A phenylalanine on one helix of the target, a CBS domain-containing protein from Rhodospirillales, marked a mostly helical site where nonpolar side chains lay among charged ones. The starting design, a 70-residue minibinder, faced it with its second and third helices.

Target sequence: MLISGVLAYKGHKIYEISPGASLREAASLLLEKNIGAVICSDGSGGIVGILSERDIARAFARMGTDMIALSVADAMSRDVVACAADDHVEEILEIMTETRCRHIPVVKDGEVLGLVSIGDLVKASKRST

Starting design: MSEEERRRLREALERGSDEEVLFYLLIARILRELEEEEEEEESEEERREREALERQFRRLRRELEARAQQ

This is the structural model for those sequences.
Amino acid sequence: MLISGVLAYKGHKIYEISPGASLREAASLLLEKNIGAVICSDGSGGIVGILSERDIARAFARMGTDMIALSVADAMSRDVVACAADDHVEEILEIMTETRCRHIPVVKDGEVLGLVSIGDLVKASKRST
Amino acid sequence: MSEEERRRLREALERGSDEEVLFYLLIARILRELEEEEEEEESEEERREREALERQFRRLRRELEARAQQ
């Protein structure tokens, strides 16, 4: 099964946030859209990070409510691993395990096509068996 | 927690600041997801992070509950 099949199933909606935005804005977006991560983009056309629920949880664990003053840039993951739509689900699952990444953007020629999670890929893997 | 205590917490969350209520709801969701995904392969670093998260969550819950009784 290809990553493109996963995107077709879950939808191609892409949610982005500025690294200058507050964690409050990020939390609101994650809850409102019922998603676990958002792509961080600064308007230069590239991905500068991924902000996930786990990133927010980590900040809260360290600081308690003092983390409310942080920006997305302060909490986001900066080492972004990306994949292509024609990559195989099983290969990307292996990469997620090896890099401990739970969310990977799908890109083509510098354009973001979507964001997939380990849960998305596990579900897709079970459906193809 | 009793149904009355749950009702009082819900009321406190409705009256709390938007920011504290927002983060309370998000962290509660994350903790439930971690419990549902829990496996025996949690590293020691991951365990320490989860325990710290739980401590901060209980602190926030106590603060919100205290405000509900005002």

All structures and effects came from computational prediction, and none was measured. Each variant was made from, and compared with, the parent sequence, meaning the best design up to that point. Replaced residues always belong to the binder.

The first variant combined Glu37 to Gln with Gln56 to Val. Glu37 had formed a salt bridge with target Arg102, and Gln56 had lain against target Phe60, Ala61 and Gly64. The binder was predicted to bind far more loosely and could not be placed reliably. The lost charge, the shorter branched side chain or both may have been responsible.

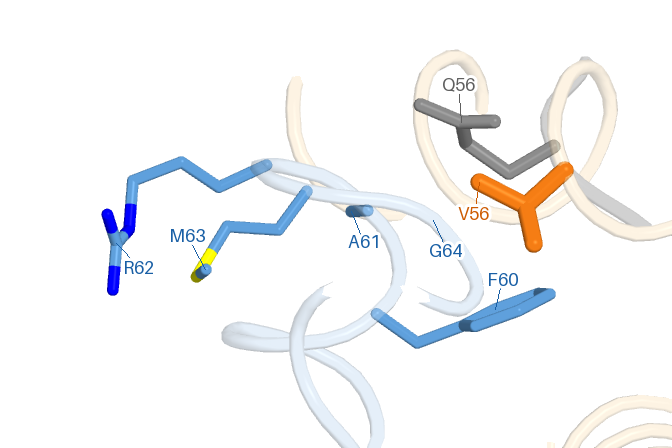
Gln56 to Val near target Phe60, Ala61 and Gly64, overlaid on the parent pose, with the old side chain gray, the new one orange and target residues blue. In every panel, a dashed line is a polar contact in that particular model; the text goes by what most predictions agree on, which may be fewer bonds.

Ile27 to Tyr altered a second-helix residue that had touched target Ala57 and Phe60. Predicted affinity diminished. The tyrosine found no lasting partner, and the binder shifted, bringing its Leu9 and Leu13 onto target Leu31. The ring was probably too bulky for the space.

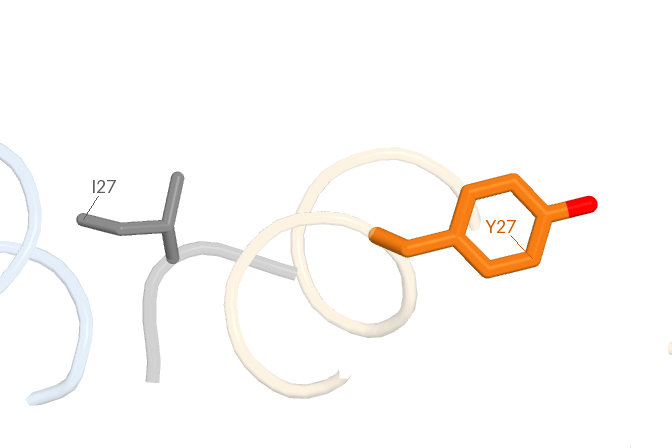
Ile27 to Tyr, with the old binder overlaid on the new pose and no target residue near enough to draw.

Leu26 to Phe was paired with Arg29 to Ala. Leu26 had rested on target Ala27, Leu31 and Ile56, while Arg29 had hydrogen-bonded to target Asn34 and the backbone of Leu30 and Ile35, and formed a salt bridge with Glu53. With both replacements introduced, computed affinity fell sharply. No dependable pose emerged, and crowding by the ring could not be separated from loss of the polar network.

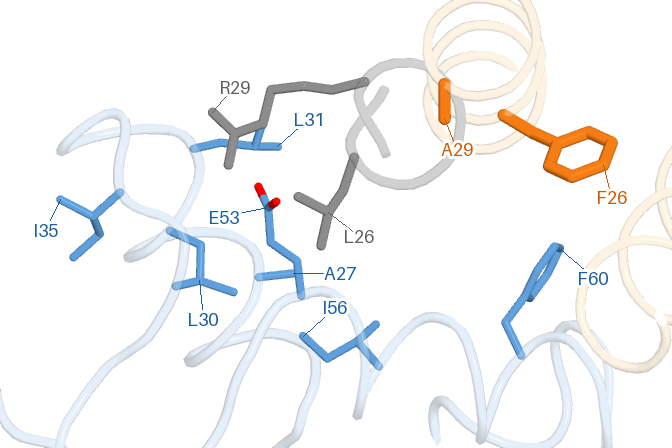
Leu26 to Phe and Arg29 to Ala, overlaid on the parent pose near target Ala27, Leu31, Ile35 and Glu53.

Ile30 to Lys and Glu49 to Asp changed residues that had, respectively, touched target Glu53 and Ala57 and formed a salt bridge with target Arg58. Against the parent sequence, the variant ranked lower for predicted binding. Lys30 lay beside the like charge of target Arg54, and the shorter Asp49 lost the bridge, only grazing target Ala61. Either could have been costly.

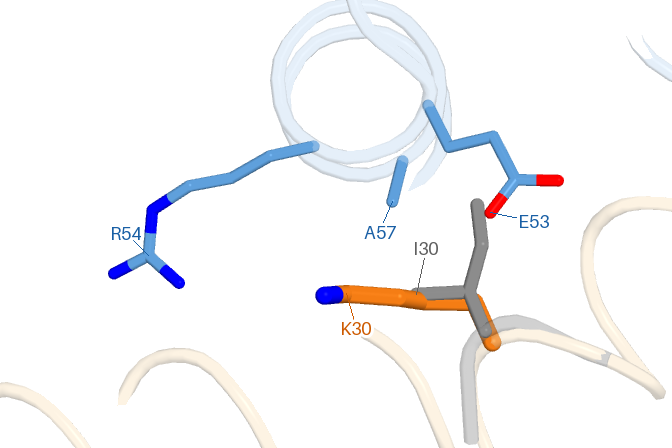
Ile30 to Lys beside target Glu53, Arg54 and Ala57.

Phe57 to Leu and Leu60 to Gln both lay in the third helix, where Phe57 had brushed target Phe60 and Leu60 had packed against it. This variant was expected to bind much less tightly. Its placement was uncertain, but less nonpolar cover for the target's ring was a plausible cause.

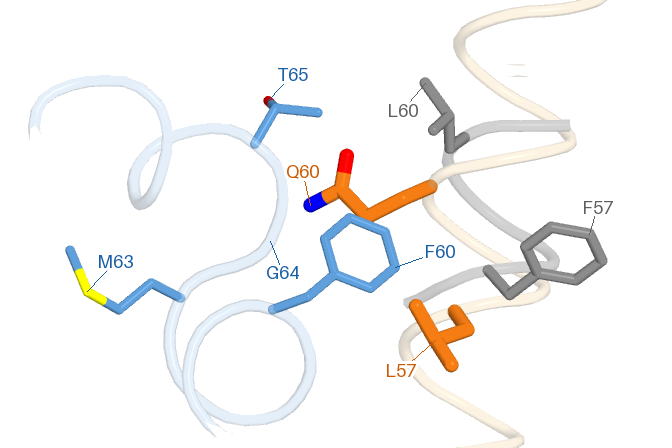
Leu60 to Gln and Phe57 to Leu, overlaid on the parent pose near target Phe60 and Thr65.

Arg29 to Asn changed only the residue linking the binder to target Glu53, Asn34 and the nearby backbone. The binder was modelled as binding more loosely. Asn29, probably too short, held no consistent contact, and binder Leu22 came away from target Ala27, Ser28 and Leu31.

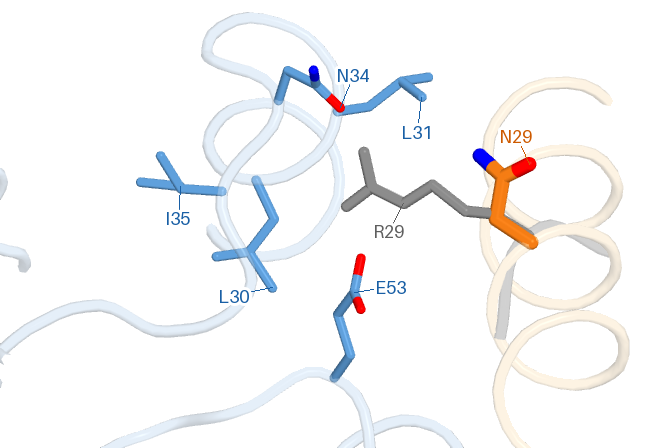
Arg29 to Asn near target Leu30, Asn34, Ile35 and Glu53.

Arg29 to Met put a long, uncharged side chain in place of the same polar network. Predicted affinity was roughly retained, and the parent sequence stayed. In a shifted pose, Met29 lay on target Glu53, Arg54 and Ala57, and binder Asp18 formed a salt bridge with target Arg24. These new contacts may have offset the lost ones.

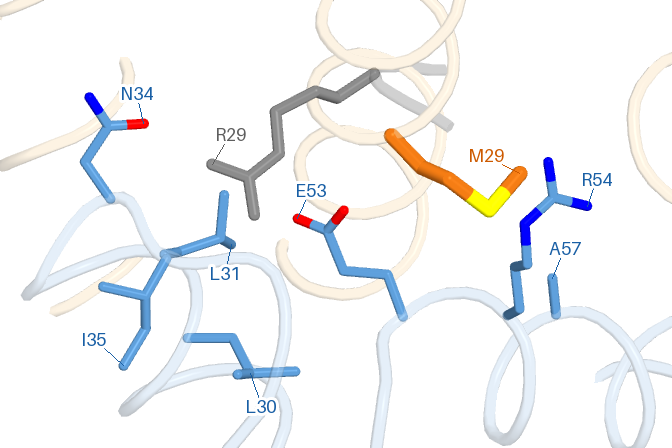
Arg29 to Met near target Asn34, Glu53, Arg54 and Ala57.

Ile30 to Thr shrank the side chain that had touched target Glu53 and Ala57. With it introduced, computed affinity rose, and the variant became the parent sequence. Thr30 kept only the Ala57 contact, while binder Leu53 gained one with target Ala61. A smaller, neutral residue may have let the helices settle more comfortably beside the charged Glu53.

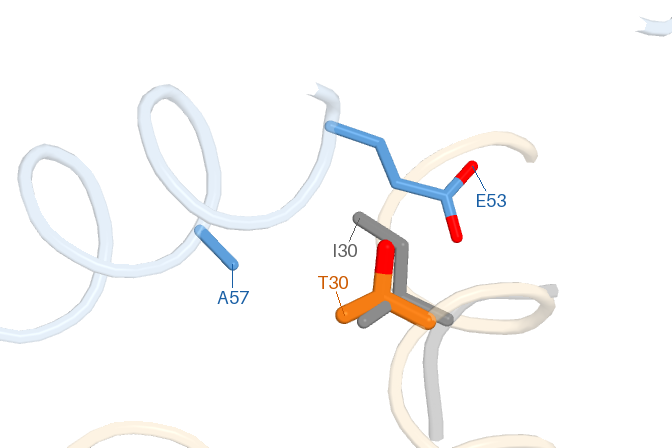
Ile30 to Thr beside target Glu53 and Ala57.

Leu22 to Phe was combined with Ala52 to Tyr. Leu22 had lain along target Arg24, Ala27, Ser28 and Leu31, and Ala52 had just reached target Ala61. The variant ranked far below the parent sequence for predicted binding. It had no reliable pose, perhaps because one or both rings lacked room.

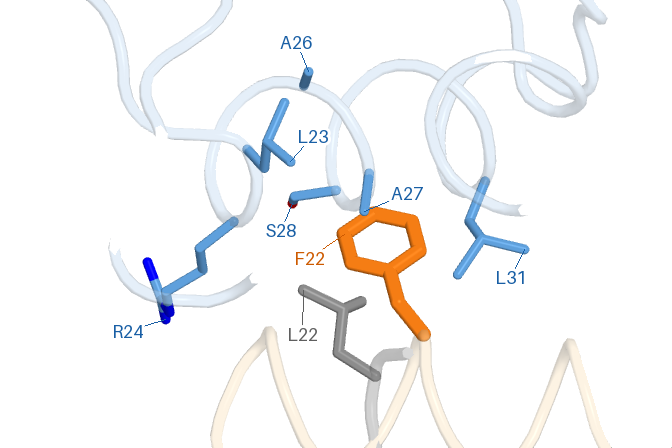
Leu22 to Phe, overlaid on the parent pose near target Arg24, Ala27, Ser28 and Leu31.

Ile27 to Thr and Glu37 to Asn replaced one residue touching target Ala57 and Phe60 and another forming salt bridges with target Arg54 and Arg102. The variant was expected to bind less tightly. Neither new residue kept a stable contact, so lost packing and lost charge pairing were both candidate causes.

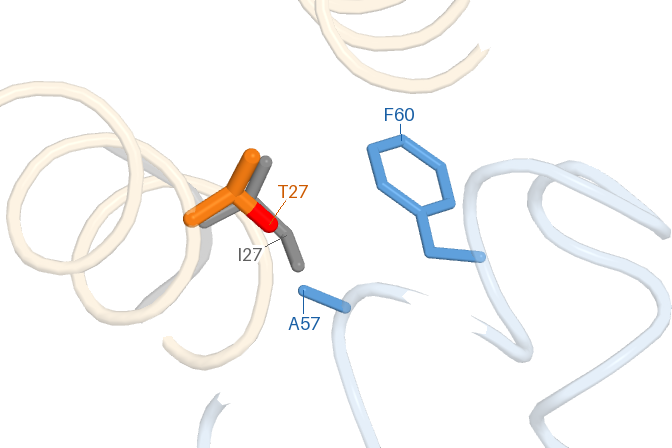
Ile27 to Thr near target Ala57 and Phe60.

Arg29 to Asn was tried again, now alongside Thr30, where the arginine had still engaged target Asn34, Ile35 and Glu53. The binder was predicted to bind far more loosely. Asn29 scarcely reached Glu53, and binder Leu26 lost target Leu30, again suggesting that this position needed length.

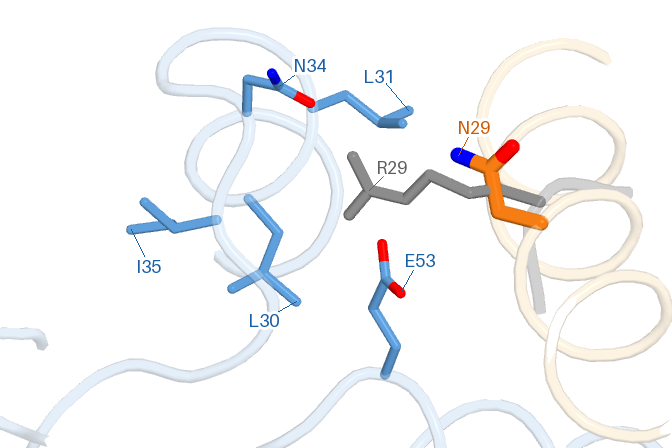
Arg29 to Asn near target Leu30, Asn34, Ile35 and Glu53.

Leu60 to Ile changed the shape of a side chain that had packed against target Phe60. Predicted affinity diminished greatly. No trustworthy pose was available to explain this, although branching next to the backbone could have hampered the packing or the helix itself.

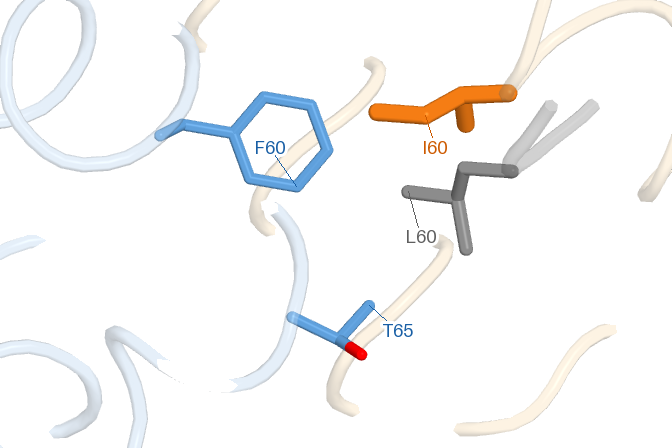
Leu60 to Ile near target Phe60 and Thr65.

Leu22 to Ile came with Glu41 to Gly. Leu22 had touched target Arg24, Ala27, Ser28 and Leu31, whereas Glu41, in a loop, had no regular partner. Computed affinity rose, and both replacements were carried forward. Ile22 gave up Leu31, which binder Leu25 took over, and Gly41 stayed clear of the target. Binder Glu46 and Glu49 lost their salt bridges to target Arg100 and Arg58. Better packing or a more flexible loop may have outweighed these losses.

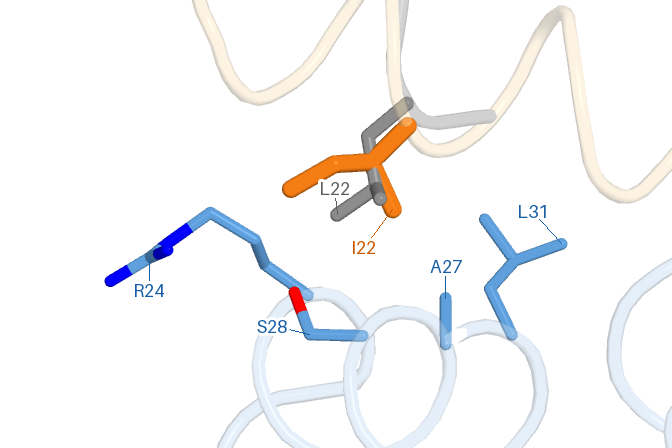
Leu22 to Ile beside target Arg24, Ala27, Ser28 and Leu31.

Thr30 to Asp and Leu34 to Ile altered residues that had touched target Ala57 and grazed target Arg54, respectively. The variant ranked lower than the parent sequence for predicted binding. The pose moved, and neither new residue maintained contact. Repulsion between Asp30 and target Glu53 was one possible cause, though the replacements were not tested separately.

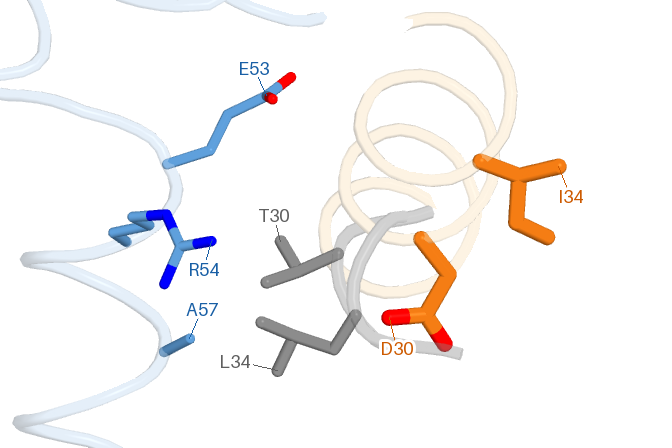
Thr30 to Asp and Leu34 to Ile near target Glu53, Arg54 and Ala57.

Leu53 to Val shortened a third-helix residue spanning target Ala57, Phe60 and Ala61. The variant was expected to bind about as tightly and was not adopted. Val53 touched only Ala57, but binder Glu49 regained target Arg58 and binder Gln56 hydrogen-bonded to the backbone of target Ala61, possibly in compensation.

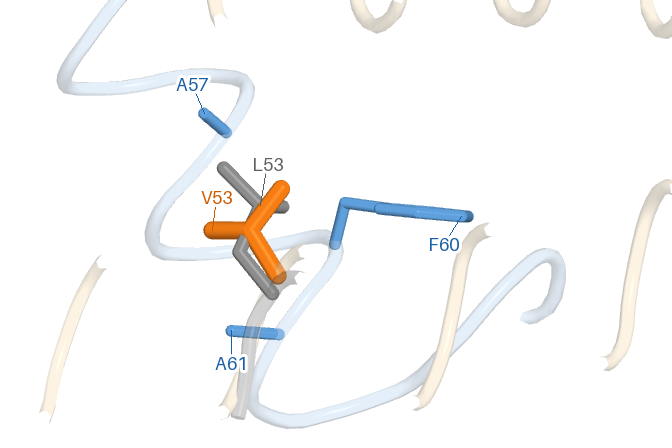
Leu53 to Val beside target Ala57, Phe60 and Ala61.

Glu19 to Thr was paired with Leu60 to Phe. Glu19 had lain against target Arg24 and Ile68, and Leu60 against target Phe60. The binder was predicted to bind more tightly, and the variant became the parent sequence. Thr19 kept its packing and added a hydrogen bond to Arg24, while the binder's new ring reached both Phe60 and Thr65 of the target. Either gain could have accounted for the result.

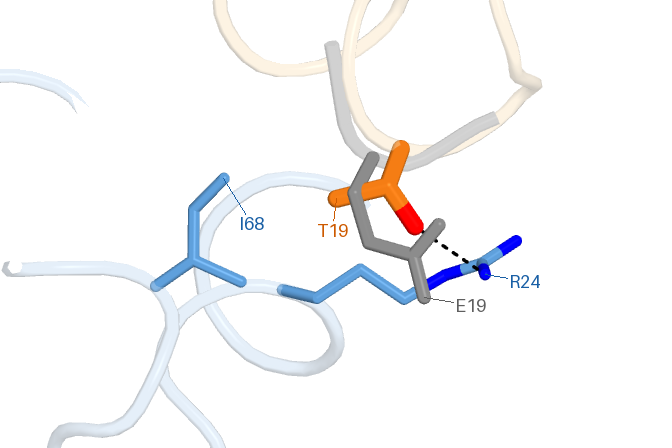
Glu19 to Thr beside target Arg24 and Ile68.

Glu51 to Leu changed a third-helix residue with no consistent target contact. Predicted affinity was essentially retained, and the parent sequence stayed. Leu51 also remained clear of the target, which probably explained the lack of effect.

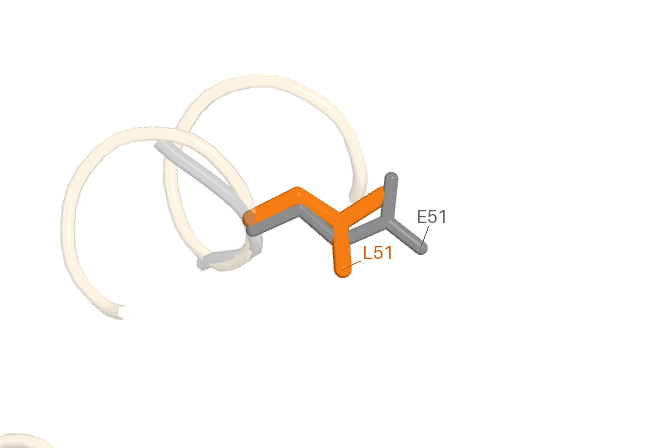
Glu51 to Leu, with no target residue near enough to draw.

The best design carried Glu19 to Thr, Leu22 to Ile, Ile30 to Thr, Glu41 to Gly and Leu60 to Phe. It ranked far above the starting design for predicted binding, with a confidently modelled interface.

Final design: MSEEERRRLREALERGSDTEVIFYLLIARTLRELEEEEEEGESEEERREREALERQFRRFRRELEARAQQ

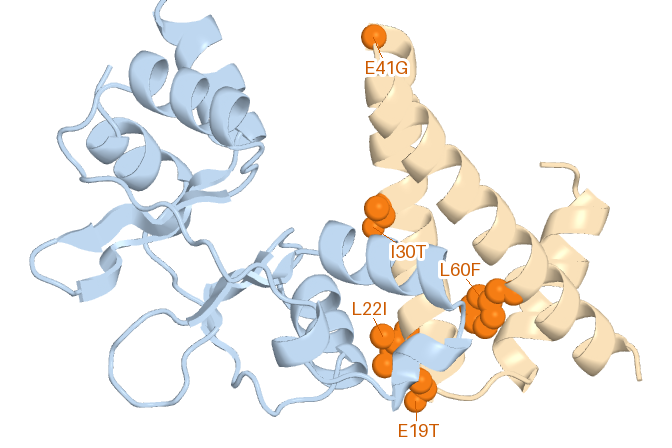
The final complex, with the target pale blue, the binder pale orange and side chains differing from the start as orange spheres.

Overall, the predictions favored a nonpolar face on the binder's second helix, with Ile22, Leu25, Leu26 and the untested Phe23 covering the target patch around Ala27, Leu31 and Ile56. Binder Ile27, Leu53, Gln56, Phe57 and Phe60 surrounded target Phe60. Position 60 fared well with leucine or phenylalanine, and position 53 tolerated valine. Among polar contacts, the best design had small, neutral threonines at 19 and 30, by target Arg24 and Ala57, and an acidic Glu37 facing target Arg54 and Arg102. Position 29 appeared to need a long side chain, with arginine reaching target Asn34 and Glu53 and methionine doing about as well in another pose.

The predictions disfavored Tyr27, Asn29 and Ile60, each tested alone. With less certainty, because the replacements came in pairs, they also argued against a charge at 30, loss of the charge at 37, polar residues at 27 or 60, valine at 56, and aromatic rings at 22, 26 or 52.